The target is an Ig-like domain-containing protein from Enterobacteriaceae.

Target sequence: KRQVGRPYLAEEGTETVSVTGLTVAPASASVKVGATTTLTFTVKPDGASDKAISVHSTDPQTATVTLNGLVATVKGVKQGSVSIVGMTSDGDFVAVATVAVSAAG

Starting antibody Fv, with each chain numbered sequentially: VH: QVQLVQSGAEVKKPGSSVKVSCKASGGTSDELRISWVRQAPGQGLEWMGGILPIIDLANYAQKFQGRVTITADESTSTAYMELSSLRSEDTAVYYCARLTHLSGKLYMDVWGKGTTVTVSS VL: QSVLTQPPSVSAAPGQKVTISCSGSSSNVADLGISWYQQLPGTAPKLLIYDLNKRLSGIPDRFSGSKSGTSATLGITGLQTGDEADYYCGTKVSLKSKDDVFGGGTKLTVL

Predicted starting complex, target first:
């Protein structure tokens, strides 16, 4: 039942620094069908003990997203608009970026 | 100055289901989070679960897993709690409450007035 | 799992001070972020204190929170008859946890 990718450093003998926020840049982006763009998430404060996040597309049929560390790569799939939402593992903070997907040509 | 307005009282028969609504007004955002808490007559508060609508993330307390469904309509800022296979023990007041970050942690700072659900034969 | 224990009742006279304790399991207390709620008869709960000792805006300073080891404490000074209510401690909430949030509640009687 141990969570994958989460540090097991919480209680005894170690002082933890809690997450207090999450931001994303840019908060608005555009991408063409078949192309990619990146969004960078920043966990506050810099010294937070658990900086893990998850990332979600509100409509993967319009744009998909993958995550490497705190950098999300968004791929345009179909013309439209979506939100890309990051959420911290510690404290459930969210940050939202809007991505407009335009036609390839 | 968020306010939570809940649907009216319900009287239900055993075996049926009930769906209670909770509409948030007064400055809601895409980070709106709603919890549900019930209280049977003369008893304490029981946290049932909650939802973060923007990613359709619903979570349930272990006791209620499998009987409760929490949903939301982000466009109307309304959350719903549906409890199925009702029994007399489900007679209670059902509250919704907003979850807000205070000191980096989530707490229930705004509460609806409650919806009385009575389950009787 | 996260079971918070409160005394079932406390009482004190008007003008006096009362404390209500809230005890949890030892491994989780430092990160539980204990909160306190007041429920007046016939009304919804109202948040008073969050994160052990922080008072929500608008709550009178005669309500206070503190921590002693594995226990959290709600203190109420200058008791008024209108303070007669049920008081619940609770943990911080997570939409990823299936644990209970609330203690069993403490009935305060002002005599």
């Amino acid at each position: 039942k141990r969570q994958v990718g989460r540090p097991y450093l919480a209680e005894e003998g170690t002082e933890t620094v809690s997450v207090t926020g999450l931001t994303v840049a840019p908060a608005s982006a555009s991408v063409k069908v078949g192309a990619t763009t990146t969004l960078t998430f920043t966990v506050k404060p810099d010294g937070a003990s658990d900086k893990a996040i998850s990332v979600h597309s509100t409509d993967p049929q319009t744009a998909t997203v993958t995550l490497n560390g705190l950098v999300a790569t968004v791929k345009g799939v179909k013309q439209g608009s979506v939100s890309i939402v990051g959420m911290t593992s510690d404290g459930d903070f969210v940050a939202v970026a809007t991505v407009a997907v335009s036609a390839a040509g | 100055q968020v306010q939570l307005v809940q649907s009216g009282a319900e009287v239900k028969k055993p075996g049926s289901s009930v769906k209670v609504s909770c509409k948030a007004s007064g400055g809601t955002s895409d980070e709106l989070r709603i919890s549900w808490v019930r209280q049977a007559p003369g008893q304490g508060l029981e946290w049932m679960g909650g939802i973060l609508p923007i990613i359709d993330l619903a979570n349930y307390a272990q006791k209620f897993q499998g009987r409760v469904t929490i949903t939301a309509d982000e466009s109307t800022s309304t959350a719903y709690m549906e409890l199925s296979s009702l029994r007399s023990e489900d007679t209670a007041v059902y509250y919704c409450a907003r979850l807000t970050h205070l000191s980096g942690k989530l707490y229930m700072d705004v509460w609806g007035k409650g919806t009385t659900v009575t389950v009787s034969s | 799992q996260s079971v918070l224990t409160q005394p079932p009742s406390v009482s004190a006279a008007p003008g006096q001070k009362v404390t209500i304790s809230c005890s949890g399991s030892s491994s989780n207390v430092a990160d539980l972020g204990i909160s306190w709620y007041q429920q007046l008869p016939g009304t919804a709960p109202k948040l008073l204190i969050y994160d052990l000792n922080k008072r929500l805006s608008g709550i009178p300073d005669r309500f206070s929170g503190s921590k002693s080891g594995t226990s959290a404490t709600l203190g109420i000074t200058g008791l008024q008859t209108g303070d007669e209510a049920d008081y619940y401690c609770g943990t911080k909430v997570s939409l990823k946890s299936k644990d209970d949030v609330f203690g069993g509640g403490t009935k305060l009687t002002v005599l």

Every structure and effect described here comes from computational prediction of the interface, not from measurement.

The first mutant pairs heavy L106R with light L95N and ranks about level with the starting design, which stays in place. Heavy L106 only grazes target G91 and D92, whereas arginine hydrogen-bonds to the D92 backbone. However, the pose shifts, and D92 loses its hydrogen bonds with light residue 95 and heavy R33, along with its salt bridge to light K96. Gains and losses appear to cancel.

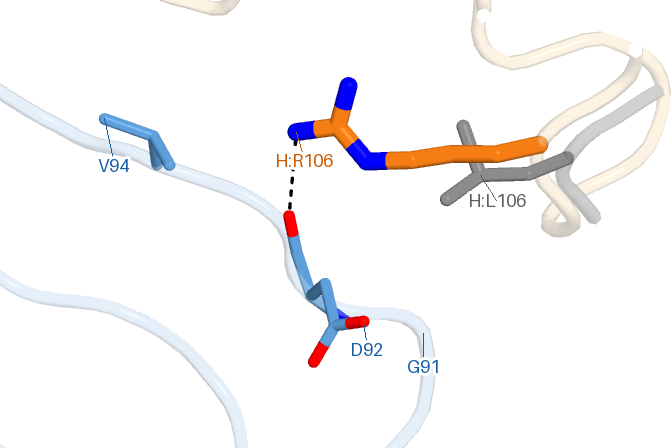
Heavy L106R near target G91, D92 and V94, with the old side chain gray, the new one orange and the target's residues blue. Throughout, dashed lines are the polar contacts of just the one model drawn; the text follows the consensus of the predictions, so the two can differ.

Heavy E31D with heavy G104H is predicted to boost binding, and both mutations are carried forward. Heavy position 31 rests against target V94 with either acid. At heavy 104, in CDR-H3, glycine has no side chain to offer, while histidine packs against target T20 and F93 in a shifted pose. Its flat ring suits an aromatic neighbor and is a plausible source of the gain, though this mutant cannot separate the two mutations.

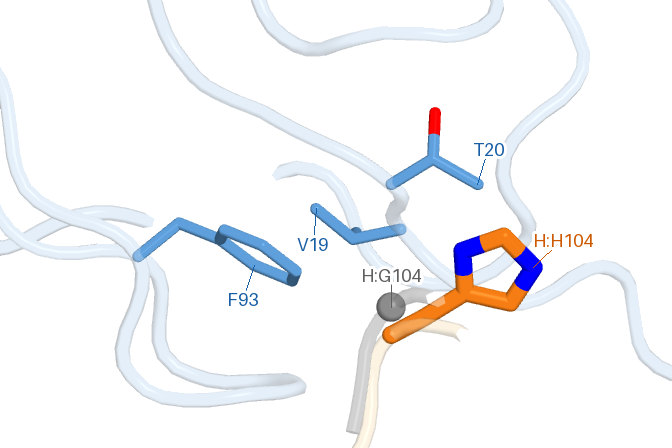
Heavy G104H with target V19, T20 and F93.

Light V29I scores level with the best design so far and is not kept. Neither residue at this CDR-L1 position makes lasting contact with the target, so the extra carbon has little to act on.

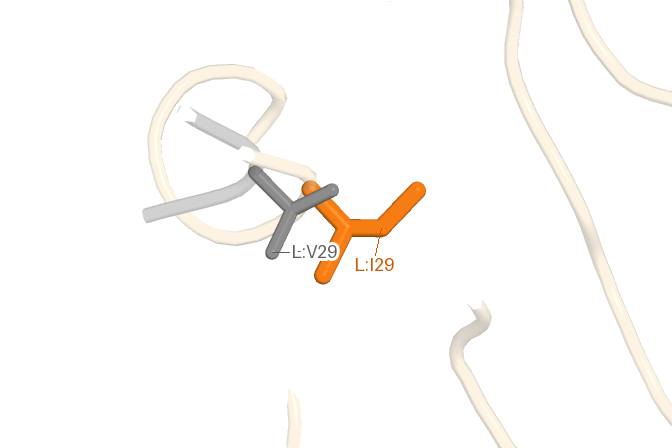
Light V29I, with no target residue close enough to draw.

Heavy I55T together with light N28E ranks worse. In CDR-H2, heavy I55 lies across target H56, V85 and M87. Threonine retains V85 and forms a backbone hydrogen bond to H56, but no longer reaches M87, and neighboring heavy I54 loses V85. A smaller, more polar side chain probably covers this largely hydrophobic patch less well. Light 28 stays off the target, although an indirect effect is possible.

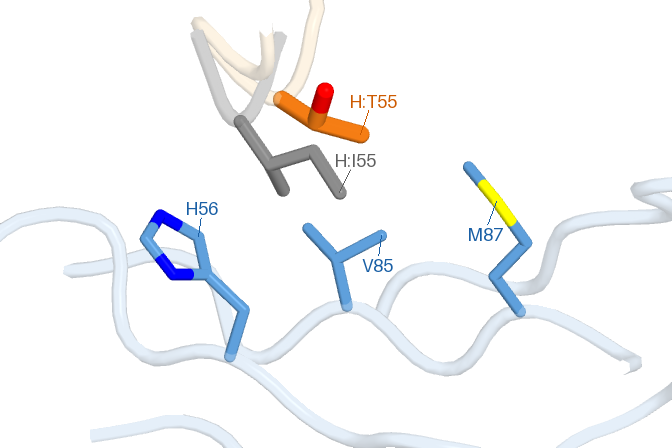
Heavy I55T with target H56, V85 and M87.

Combining heavy I54Y and light N28K gives a mutant that scores far below the best design so far. Heavy I54 touches target V85 and V96, but tyrosine keeps only V96. The pose moves, taking heavy I55 off target M87 and costing light K96 its bonds to target S89 and D92. Light 28 again makes no contact, so suspicion falls on the bulky ring.

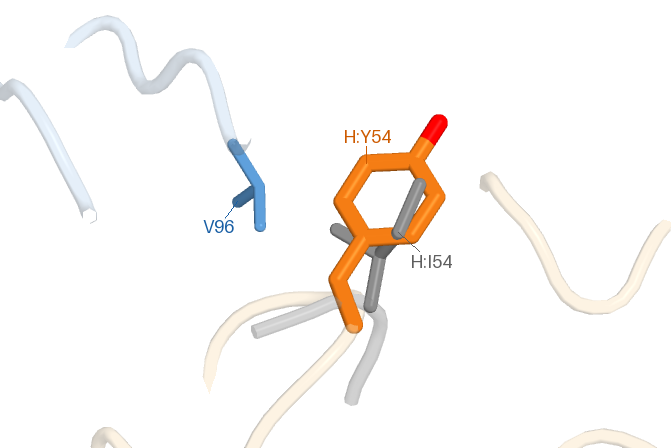
Heavy I54Y near target V96, with the old binder laid onto the new pose.

When heavy I54Y is paired with heavy H104N, the mutant ranks worse. Tyrosine now holds no consistent contact, and asparagine trades target T20 and F93 for packing on target S18 and a hydrogen bond to the V19 backbone. In the altered pose, heavy I55 also leaves target H56 and M87. Both tyrosine mutants suggest that a compact aliphatic residue fits heavy 54 better, though neither tests it alone.

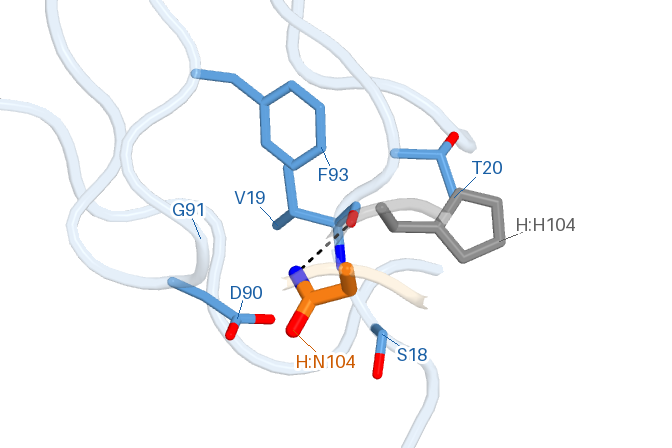
Heavy H104N with nearby target residues, including S18, V19, T20 and F93.

On its own, heavy L106N is predicted to diminish binding sharply. Leucine merely brushes target D92, and asparagine adds a hydrogen bond to the target G91 backbone. Yet the binder repositions, so that heavy I54 loses target V85 and V96 and heavy I55 loses M87. One new hydrogen bond seems a poor exchange for that hydrophobic packing.

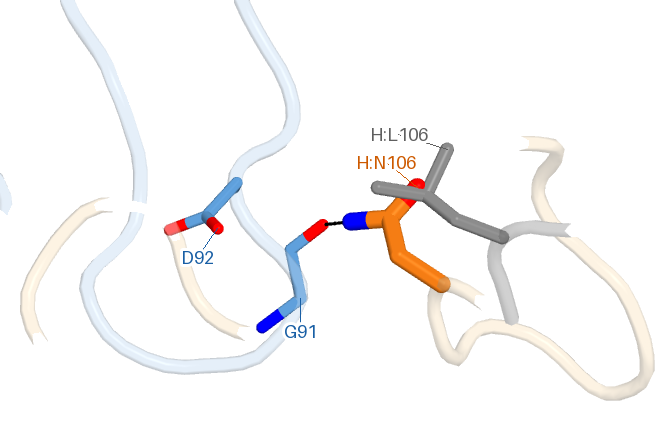
Heavy L106N with target G91 and D92.

A mutant carrying heavy R33S and heavy L52F ranks far worse. Heavy R33, in CDR-H1, hydrogen-bonds to the target D92 backbone, while heavy L52 lightly touches target M87 and V94. Serine may be too short and phenylalanine too large, but the mutant has no reliable pose in which to check either idea.

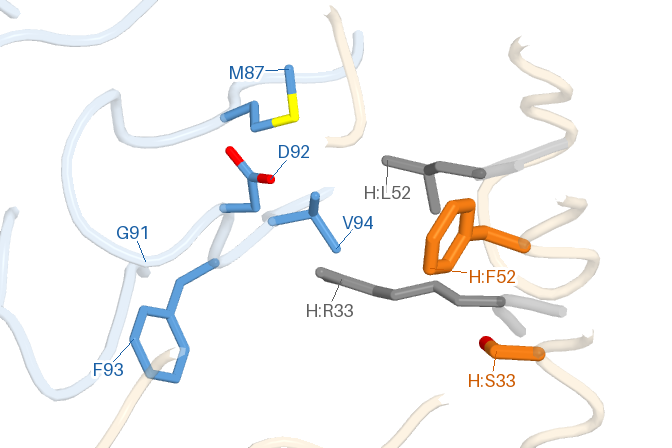
Heavy R33S and L52F with target M87, G91, D92, F93 and V94.

Heavy H101K scores far below the best design so far. This CDR-H3 histidine does two jobs, hydrogen-bonding to the target G91 backbone and packing against target F93. With lysine, the binder cannot be placed with confidence. Lysine can donate hydrogen bonds, but its flexible, charged chain is probably a poor substitute for a ring.

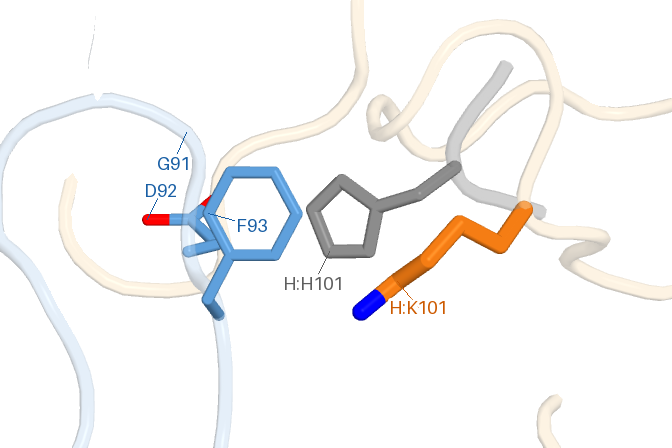
Heavy H101K with target G91, D92 and F93.

Heavy R33K plus heavy L106I is predicted to diminish binding greatly. Isoleucine, like leucine, makes only glancing contact, while lysine loses the arginine's bond to the target D92 backbone. The pose shifts, and heavy I54, I55 and L57 give up contacts on target V85 and M87. Positive charge alone may not suffice at heavy 33, although the second mutation could share the blame.

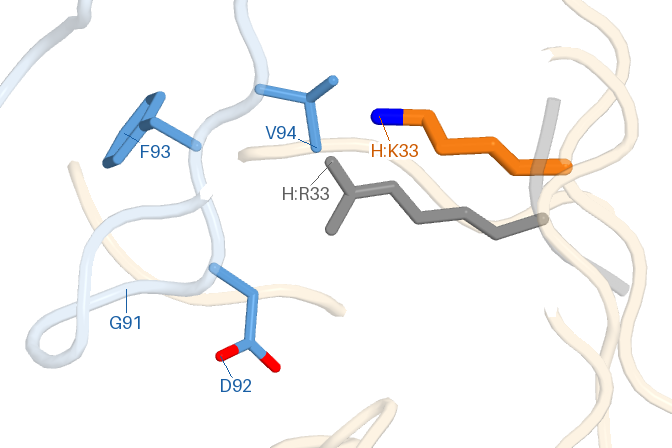
Heavy R33K with target G91, D92, F93 and V94.

With heavy L52Y and light N28T, the design ranks far worse. Light 28 remains out of contact. Tyrosine packs against target V94, which leucine only skims, but the binder shifts: heavy I54 comes off target V85 and V96, and heavy I55 off H56. As with the phenylalanine tried here, a large ring may crowd the interface.

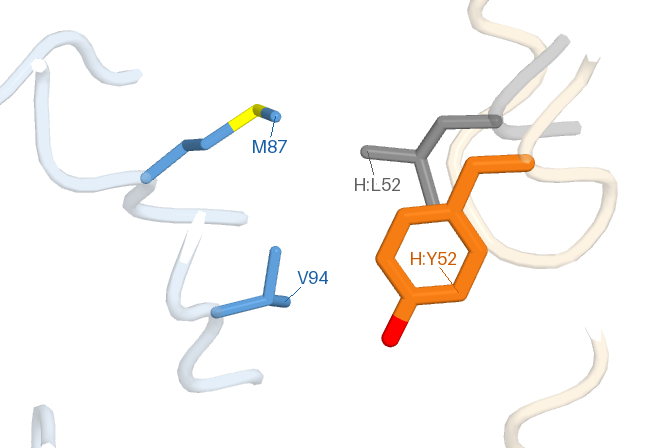
Heavy L52Y with target M87 and V94.

The single mutation heavy R33N scores far below the best design so far and leaves no dependable pose. This isolates the arginine's importance. Given the serine and lysine mutants, its long reach and guanidinium group, with several hydrogen-bond donors, are probably both needed to engage the target D92 backbone.

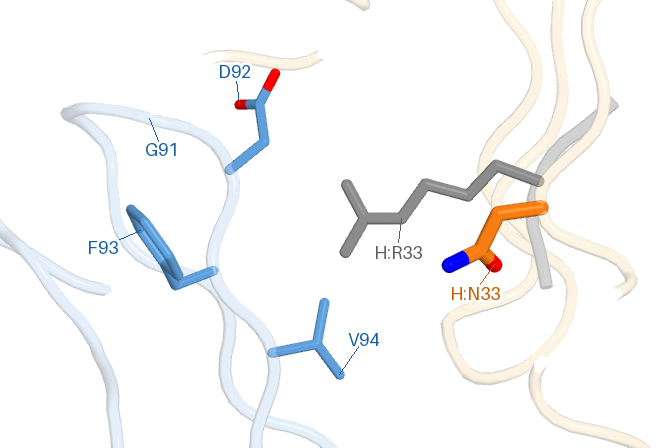
Heavy R33N with target G91, D92, F93 and V94.

Heavy D31E with light D31S leaves predicted binding essentially unchanged, and neither is kept. Both acids at heavy 31 pack against target V94, light 31 makes no regular contact, and heavy I55 loses target M87 at no clear cost. Since restoring glutamate matters so little here, the earlier gain more likely comes from heavy G104H.

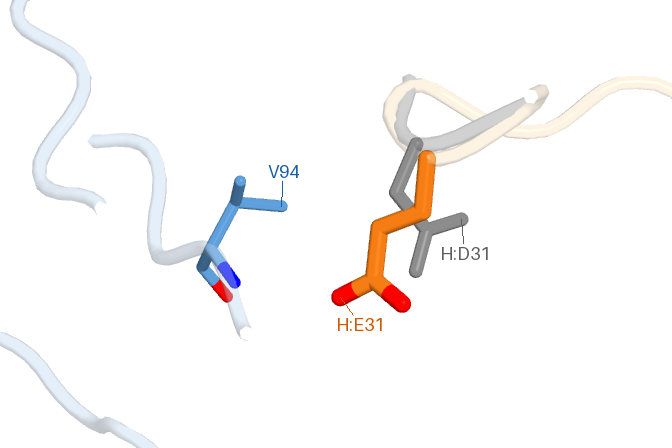
Heavy D31E with target V94.

Heavy H101L ranks far worse, and its pose is unresolved. Leucine could in principle pack against target F93, but its side chain cannot hydrogen-bond to the G91 backbone. Taken with the lysine mutant, this suggests that the site needs a ring and a donor in one residue.

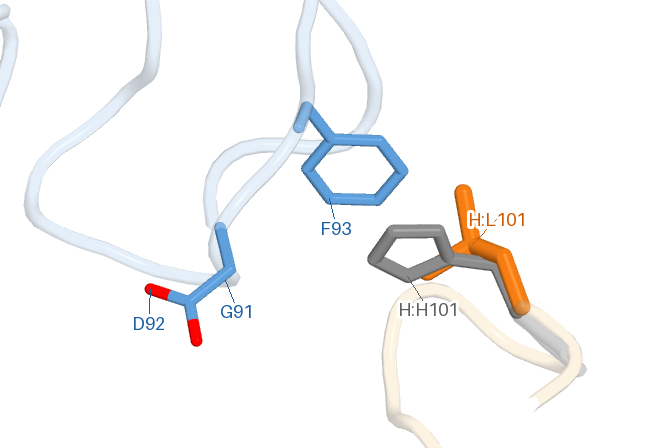
Heavy H101L with target G91, D92 and F93, the mutant laid onto the earlier design's pose.

Changing both histidines, through heavy H101I and heavy H104M, is predicted to diminish binding severely. Both rings that pack against target F93 are gone, and no trustworthy pose emerges. Because other replacements of heavy H101 are just as disruptive alone, little can be concluded about methionine at heavy 104.

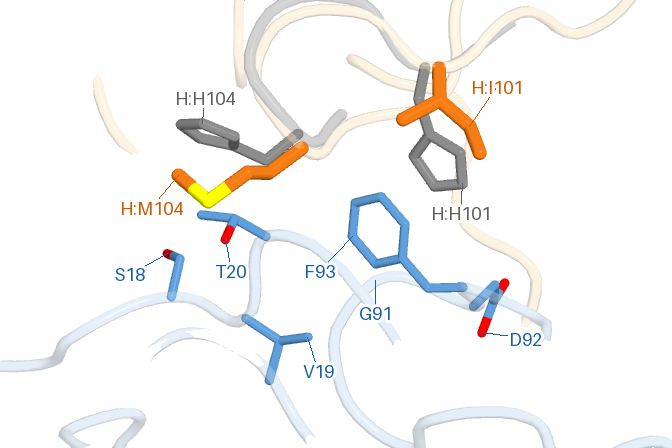
Heavy H101I and H104M near target T20, G91 and F93, the mutant laid onto the earlier design's pose.

Light S97T scores above the best design so far and is carried forward. Neither serine nor threonine stays in contact with the target, but their CDR-L3 neighbors adjust. Light L95 now packs against target M87 and D92, and light K96 gains a hydrogen bond to target S89 while losing its salt bridge to D92. Heavy L57 leaves M87. Threonine's branched side chain may favor a loop shape that presents light L95 better.

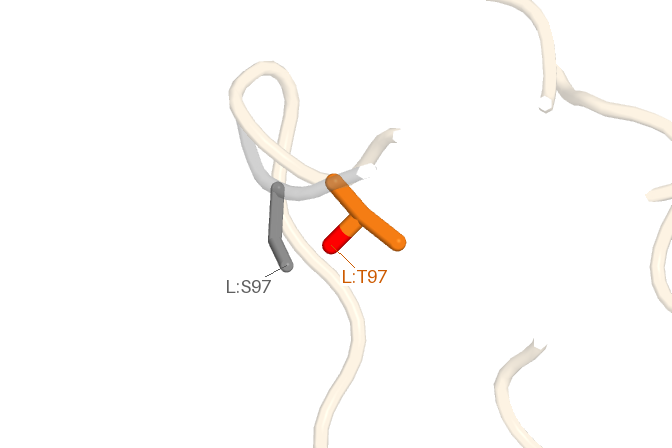
Light S97T, with no target residue close enough to draw.

Heavy P53L with heavy D56N ranks better, and both mutations are kept. Neither position holds a contact with the target before or after, so contacts do not explain the gain. They flank heavy I54 and I55, and removing a proline and a negative charge might help that loop settle, but neither mutation can be credited alone.

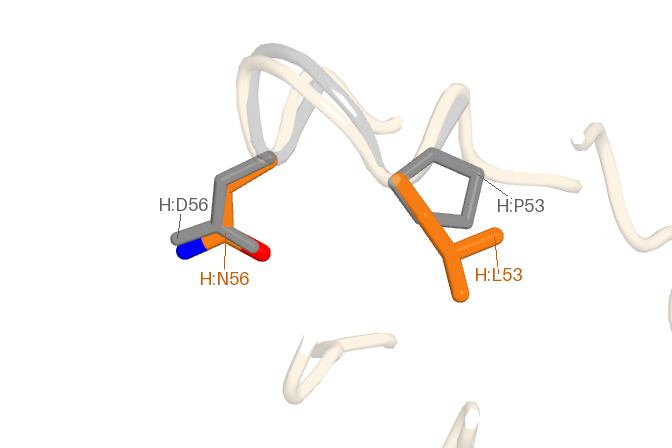
Heavy P53L and D56N, with no target residue close enough to draw.

The best design overall carries heavy E31D, P53L, D56N and G104H, plus light S97T. It ranks far better than the start, and its interface is predicted with confidence.

Final sequence: VH: QVQLVQSGAEVKKPGSSVKVSCKASGGTSDDLRISWVRQAPGQGLEWMGGILLIINLANYAQKFQGRVTITADESTSTAYMELSSLRSEDTAVYYCARLTHLSHKLYMDVWGKGTTVTVSS VL: QSVLTQPPSVSAAPGQKVTISCSGSSSNVADLGISWYQQLPGTAPKLLIYDLNKRLSGIPDRFSGSKSGTSATLGITGLQTGDEADYYCGTKVSLKTKDDVFGGGTKLTVL

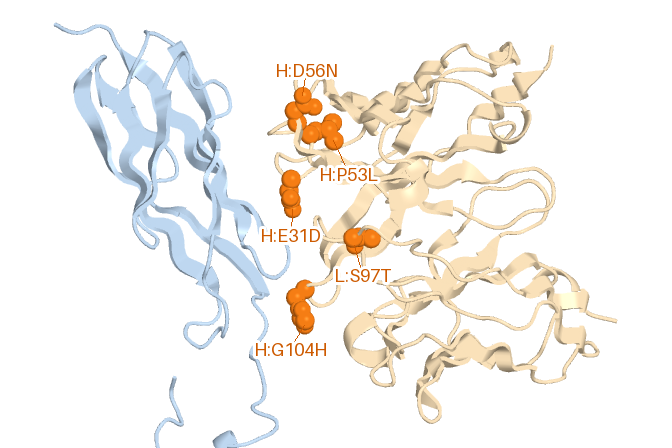
The final complex, with the target pale blue, the binder pale orange and side chains that differ from the start as orange spheres.

The predictions favor a binder that grips the target's backbone around G91 and D92 while covering the hydrophobic strand surface nearby. The grip calls for arginine at heavy 33, bonded to D92, and histidine at heavy 101, bonded to G91 and packed against F93. Histidine at heavy 104 adds packing on target T20 and F93. Branched aliphatic side chains at heavy 54 and 55 suit target V85, V96 and H56, with heavy D30 against V96 and either acid at heavy 31 against V94. Light L95 covers target M87 and D92, and light K96 bonds to the S89 backbone, though its salt bridge appears dispensable.

The predictions argue against replacing heavy R33 or H101, placing large aromatics at heavy 52 or 54, or buying a hydrogen bond at the expense of hydrophobic packing, as asparagine does at heavy 106. Loop positions beside the contact residues remain worth varying, even when they do not touch the target themselves.